Nanobody recognition of a Sphingopyxis Rap1a domain protein

The target is a Rap1a immunity protein domain-containing protein from Sphingopyxis.

Target sequence: MSVAAFLARAASVERLGPLALATPQGHRLKSEVIAAGKRYKARIDAQRKAGRKTTSCPPETGTLTPDQWLAHLRSYPAAARRSVSINTAFDALMKKRYPCPA

Starting nanobody, numbered sequentially along its chain: ELQLVESGGGLVQAGGSLTVSCAASGRTVDILAMGWSRQAPGKERELVAGITSSGSTFYADTVKGRFTISRDNAKNTLYLQMNSLKPEDTAMYYCAAAPSYDRFTDALYWGQGTQVTVSG

Predicted starting complex, target first:
Amino acid sequence: MSVAAFLARAASVERLGPLALATPQGHRLKSEVIAAGKRYKARIDAQRKAGRKTTSCPPETGTLTPDQWLAHLRSYPAAARRSVSINTAFDALMKKRYPCPA
Amino acid sequence: ELQLVESGGGLVQAGGSLTVSCAASGRTVDILAMGWSRQAPGKERELVAGITSSGSTFYADTVKGRFTISRDNAKNTLYLQMNSLKPEDTAMYYCAAAPSYDRFTDALYWGQGTQVTVSG
């Protein structure tokens, strides 16, 4: 799913705010973000297993709110949103939030 | 520990009116939105009305103009006024609360429901 597709689907339930989770679309969007987070975790674990420096250094129990996620997606220029996947956007957010020490 | 208790359901004639209530109790104070969902036998649960802490409201097209959601902040109670009731409105009505989310894994709080039956 692209950033553009995610934002378009999120707009369809935007008026519901946090009650969007009471709808199938809101539940699906939640599941998509959870899946992106699992893929990110798997990549970090694989980098560590290979003895490589990880691309970001998340805490063991990090948090991410829906508002933080949406603000990050909206930071992409409109022209780029169709070309960036939510998986790529998730990785970029983690690198921004959790840089590794030098 | 947030608890939601619905009341006010019952049997009503088509064209009639009914008010259902939801009392919220427990430790939480950061409820960002509350709403009403309904589930008729053999059908999926449907969000019919919502209200945010700022007072913004949402209504499903199937109930718009007939249902009014309101919140009494002093009593921490949510109301749904249902007018011009139809047999299709027959369902179990559930109160929902959306607290401040710390994670995507956080879920809505739900009550146990109150039955509304509209007879023709």

All structures and binding effects here are computed and would need confirming by experiment.

1. The binder mutant M34I/F104L comes out behind the starting design in the prediction. Originally, F104 in CDR3 lies against target K30, V33, L64, T65, P66 and W69, while M34 in CDR1 only grazes target L19. Leucine may fill this largely hydrophobic patch less well than a ring, but the mutant cannot be placed reliably, and neither mutation can be blamed alone.

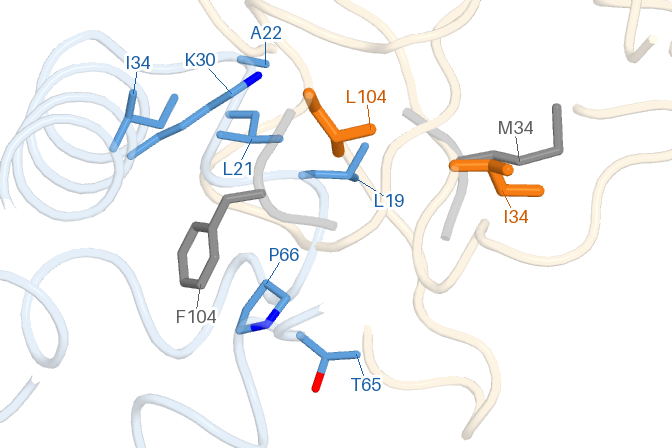
M34I/F104L on the earlier pose near target L19, K30 and P66, with old side chains gray, new ones orange and target residues blue. Throughout, dashed lines are the polar contacts of just the one model drawn; the text follows the consensus of the predictions, so the two can differ.

2. M34I/F58I/Y101W/F104L is expected to be a weaker binder than the start. Besides repeating the previous pair, it alters F58 in CDR2, which rests on target R15 and L16, and Y101 in CDR3, which meets target P18 and L21. Three aromatic contacts change together, and no dependable pose emerges to distinguish their effects.

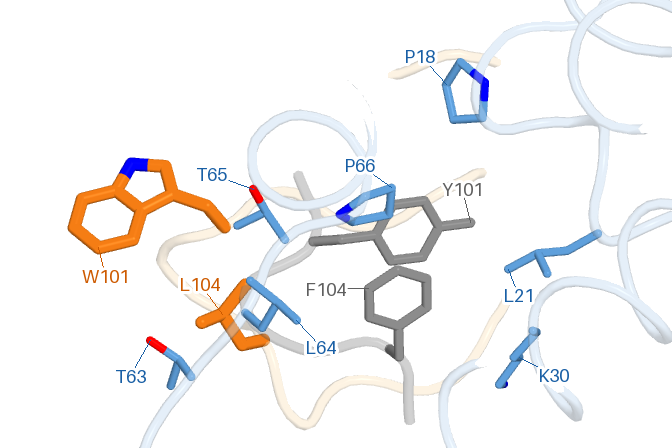
Y101W and F104L on the earlier pose, near target P18, L21, K30 and P66.

3. With R103F, the modelled interface improves. The CDR3 arginine lay against target T63 alone; phenylalanine reaches target K30, V33, L64, T65, P66 and W69, and its backbone hydrogen-bonds to that of L64. It thus occupies the patch first held by binder F104, which gives up some contacts there. A nonpolar ring probably suits this surface better than a charged chain, and the mutation is kept.

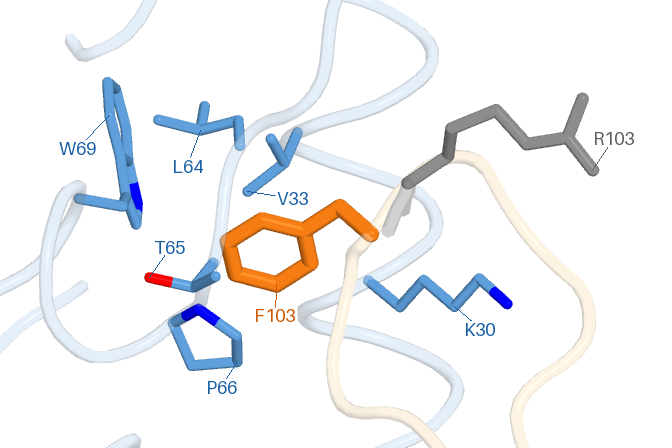
R103F, with the old binder on the new pose, among target K30, V33, L64 and W69.

4. Adding A33V/F58W puts the mutant far behind the best design so far in the prediction. Binder A33 had fitted against target P18 and L19, and binder F58 against target R15 and L16. Both replacements are bulkier, so crowding is plausible, though there is no trustworthy pose to confirm it.

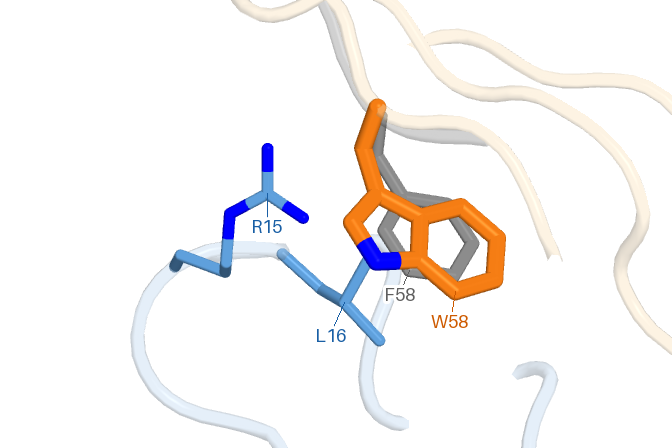
F58W on the earlier pose, beside target R15 and L16.

5. L32I/M34D is expected to be a much weaker binder. In the parent's CDR1, L32 touches target P18 and M34 hardly reaches target L19. Position 34 usually points into a nanobody's core, where a charge could disturb the fold, but this remains an inference because the mutant's placement is uncertain.

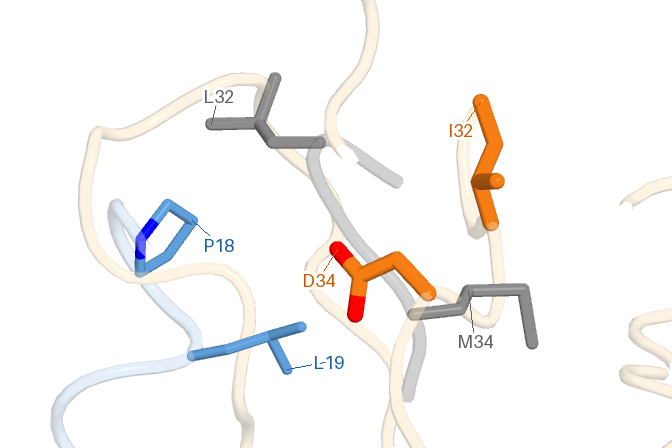
L32I/M34D on the earlier pose, near target P18 and L19.

6. L32I/T52V/T105G/A107D comes out far ahead in the prediction, and all four mutations are carried forward. In CDR3, A107 only brushed target L21, whereas D107 forms a salt bridge with target K30. Binder residue 32 still touches target P18, residue 52 still lacks a steady partner, and residue 105 still skims target K30. The charge pair is the most visible explanation, although its share is not isolated.

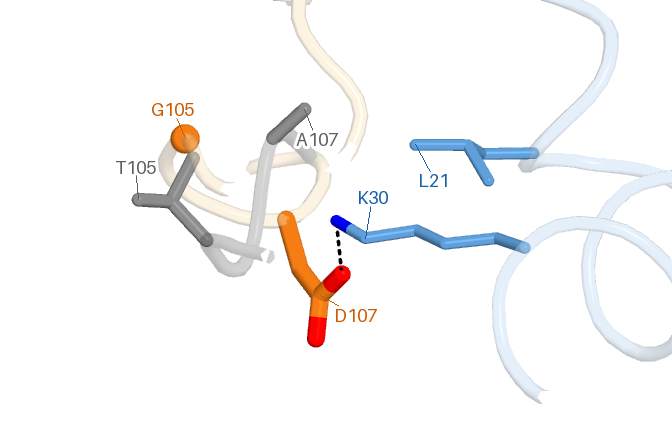
A107D and T105G, with the old binder on the new pose, near target L21 and K30.

7. On introducing G105W, the modelled interface deteriorates sharply. Where glycine scarcely met the target, tryptophan lies against target K30 and I34 and hydrogen-bonds to K30 through its backbone. However, binder D102 loses its hydrogen bond to target L64, and binder F103 leaves target K30. The large ring seems to gain contacts at the expense of the surrounding loop.

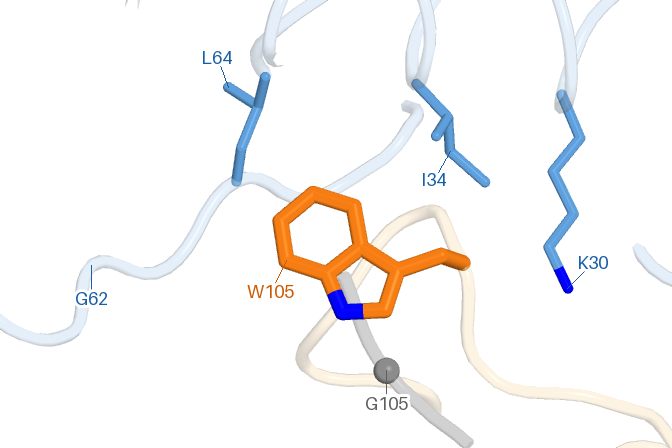
G105W, with the old binder on the new pose, near target K30, I34 and L64.

8. I32A/F58Y falls behind in the prediction. Binder A32 still touches target P18, and binder Y58 keeps target L16 while adding R15. The contacts do not explain the setback, though alanine offers less nonpolar surface than isoleucine.

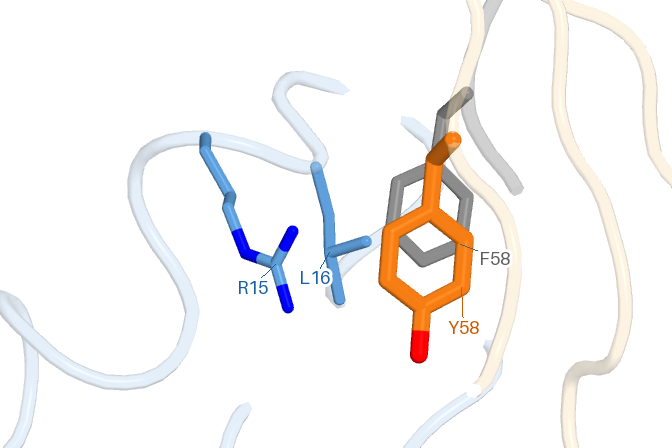
F58Y beside target R15 and L16.

9. S54K/S56R is expected to be a stronger binder and becomes the best design so far. Neither CDR2 serine had a steady target contact. K54 still has none, but R56 hydrogen-bonds to the backbone of target R15, and binder V52 now meets target L19. Arginine's reach may help by spanning a gap that serine cannot, although the two mutations are not tested separately.

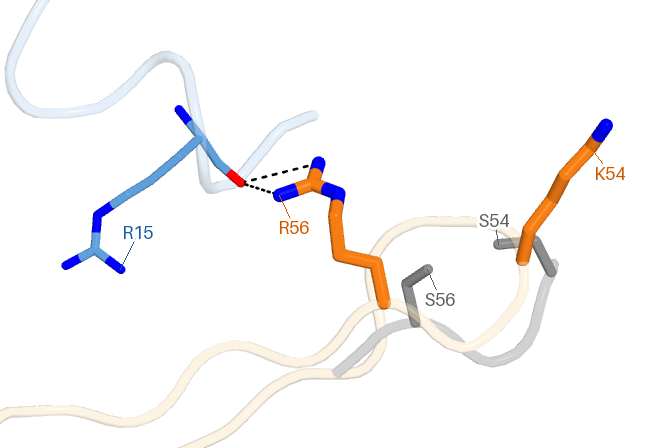
S54K/S56R with target R15.

10. The prediction places D102V/L108F far behind. In the parent's CDR3, D102 touches target T63 and hydrogen-bonds to the backbone of target L64, while L108 sits against target L21 and A22. Valine has no polar side chain, and phenylalanine may crowd the target helix; without a reliable pose, either or both could be responsible.

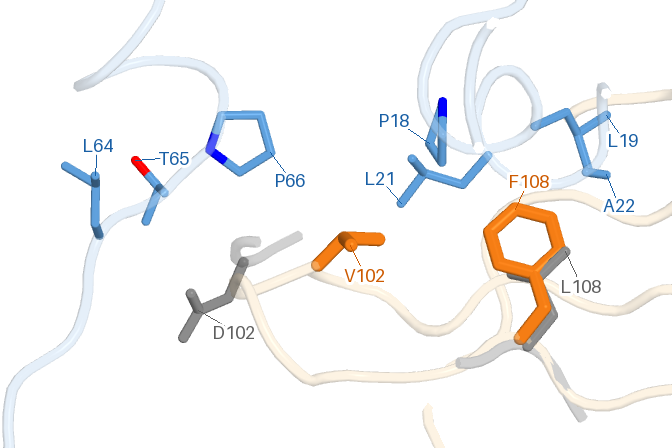
D102V/L108F near target L21, A22, L64 and T65.

11. With S100Y/D102F, the modelled interface deteriorates greatly. Binder S100 had grazed target P18, and Y100 finds no lasting partner. Binder F102 touches target L21 in place of aspartate's contacts with T63 and the L64 backbone, while binder Y101 loses target G17 and P18. This again suggests a role for D102, though both of its replacements come with another mutation.

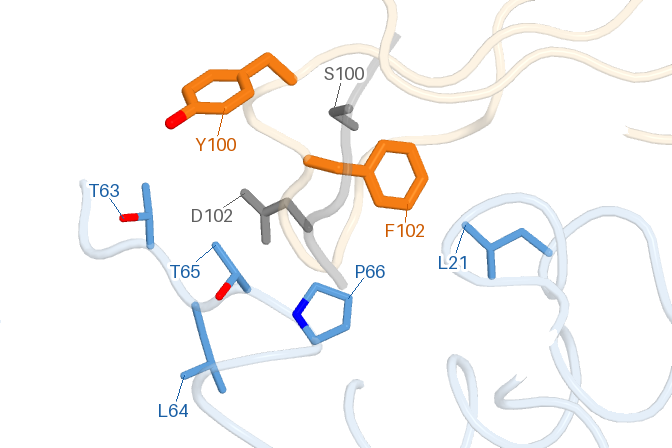
S100Y/D102F near target L21, T63 and L64.

12. F58I/P99L comes out ahead in the prediction, and both mutations are retained. Binder I58 keeps target L16 but releases R15, so a ring appears dispensable here. CDR3 residue 99 has no steady target contact before or after, and neighbouring A98 loses target P18. The contacts leave the gain unexplained; removing proline might let the loop settle differently.

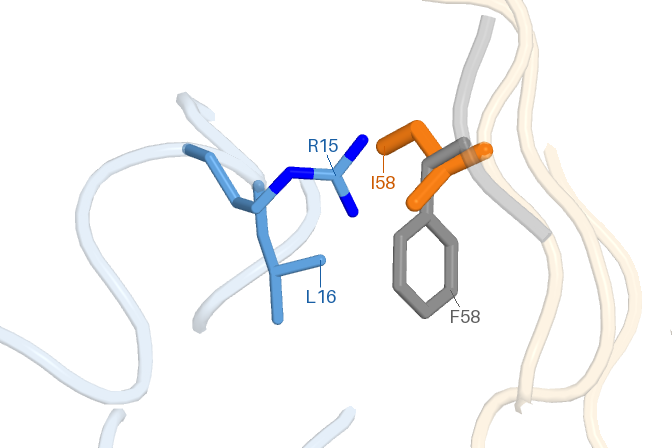
F58I beside target R15 and L16.

13. F104V is expected to be a weaker binder. By now binder F104 rests on target I34, L64 and F90, whereas valine reaches only target T63. Binder D102 also loses its hydrogen bond to the target L64 backbone. Valine is probably too short to engage this hydrophobic cluster and hold the loop in place.

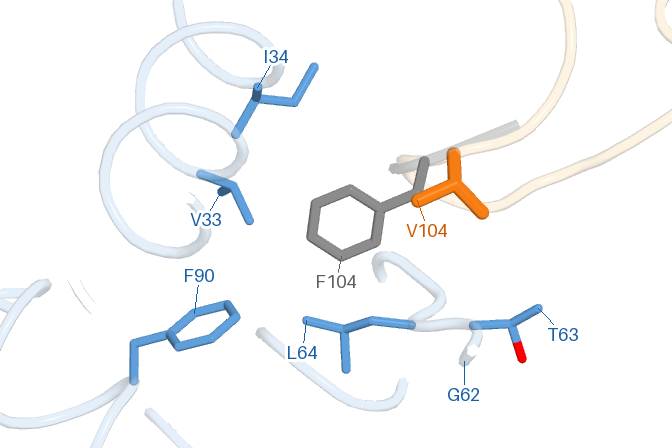
F104V near target I34, T63, L64 and F90.

14. The modelled interface deteriorates markedly with I32M/F103P. Binder M32 loses the contact with target P18, and binder P103 retains only target P66 from the ring's broad patch. Proline also lacks an amide hydrogen and restricts the backbone, which may explain the lost hydrogen bond to target L64. Both mutations may contribute.

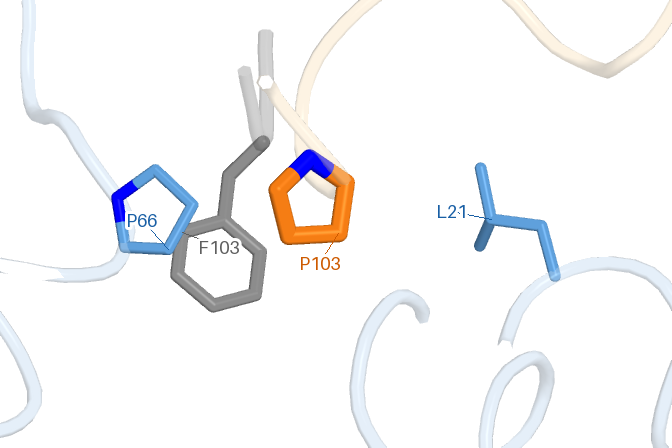
F103P, with the old binder on the new pose, near target L21 and P66.

15. Y101A/F104I finishes far behind in the prediction. Binder Y101 had covered target G17, P18 and P66; alanine merely skims T65 and P66. Binder I104 loses the target I34, L64 and F90 cluster and finds no steady substitute. Removing both rings plausibly leaves two surfaces uncovered.

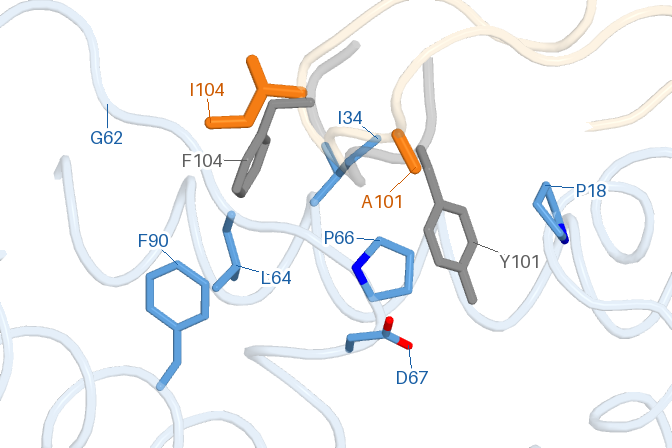
Y101A/F104I near target P18, I34, P66 and F90.

16. D107P is expected to give a weaker binder. At this stage binder D107 only brushes target L21, H27 and K30, so the earlier salt bridge is not a constant feature. Proline makes no stable contact, and binder G105 loses its backbone hydrogen bond to target K30, although binder Y101 gains a hydrogen bond to target D67. Lost charge attraction or a constrained loop could account for the result.

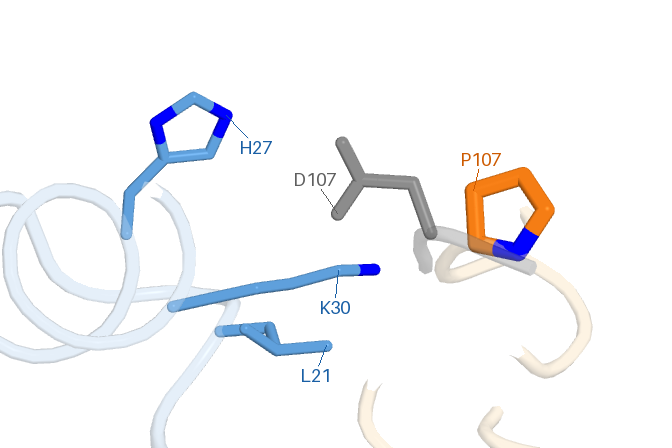
D107P near target L21, H27 and K30.

17. S100T comes out about level in the prediction and is not kept. Serine and threonine at this CDR3 position both barely reach target P18, so the extra methyl group apparently matters little.

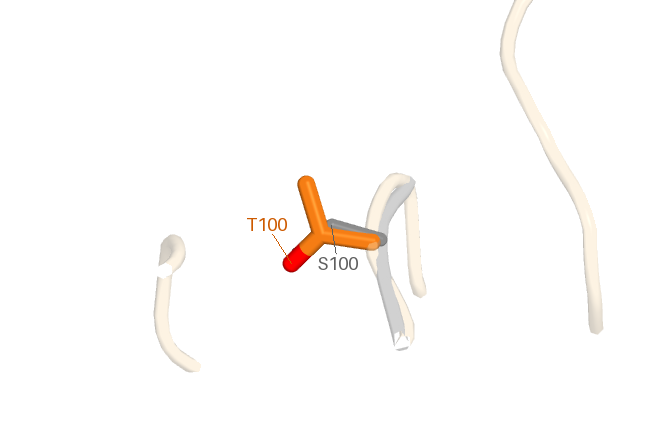
S100T, with no target residue close enough to be drawn.

18. M34V/F103S is expected to be a far weaker binder. Binder residue 34 remains marginal to target L19, but S103 only grazes target L64 and P66. Binder D102 also loses its hydrogen bond to target L64, and binder F104 loses target I34. A small polar side chain probably cannot replace the ring, though M34V may add to the damage.

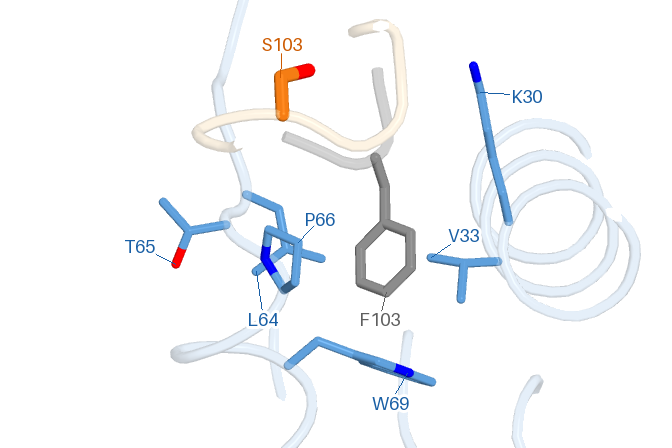
F103S among target K30, V33, L64, P66 and W69.

The best design overall is mutant 12, carrying L32I/T52V/S54K/S56R/F58I/P99L/R103F/T105G/A107D. It comes out far ahead of the start in the prediction, with a confidently modelled interface.

Final sequence: ELQLVESGGGLVQAGGSLTVSCAASGRTVDIIAMGWSRQAPGKERELVAGIVSKGRTIYADTVKGRFTISRDNAKNTLYLQMNSLKPEDTAMYYCAAALSYDFFGDDLYWGQGTQVTVSG

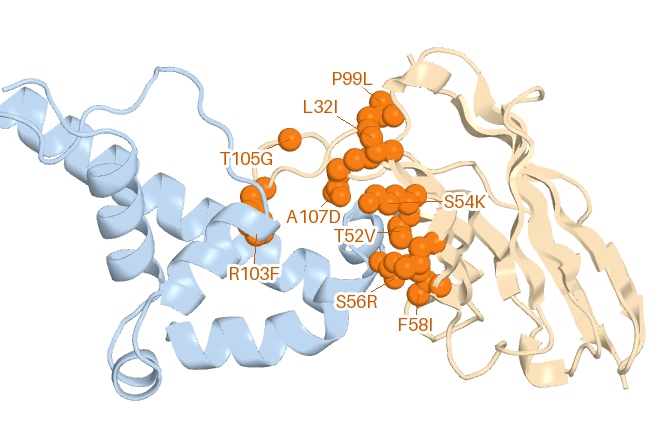
The final complex, with the target pale blue, the binder pale orange and side chains that differ from the start as orange spheres.

The predictions favor a binder with an aromatic CDR3: F103 on the target patch around V33, L64, P66 and W69, F104 on target I34, L64 and F90, and Y101 across target G17, P18 and P66. Polar contacts flank these rings, with binder D102 bonding to the target L64 backbone, the G105 backbone bonding to target K30, and an acidic D107 near that lysine.

Around target L16 to A22, the favored design presents nonpolar side chains: I32, A33, L47, V52, I58, L108 and W110. Binder R56 reaches the backbone of target R15 despite their like charges.

The predictions argue against shrinking binder F104, placing tryptophan at 105 or putting proline at 107. Less directly, combined mutations caution against removing the rings at 101 and 103, replacing D102 or M34, and enlarging A33 or L108.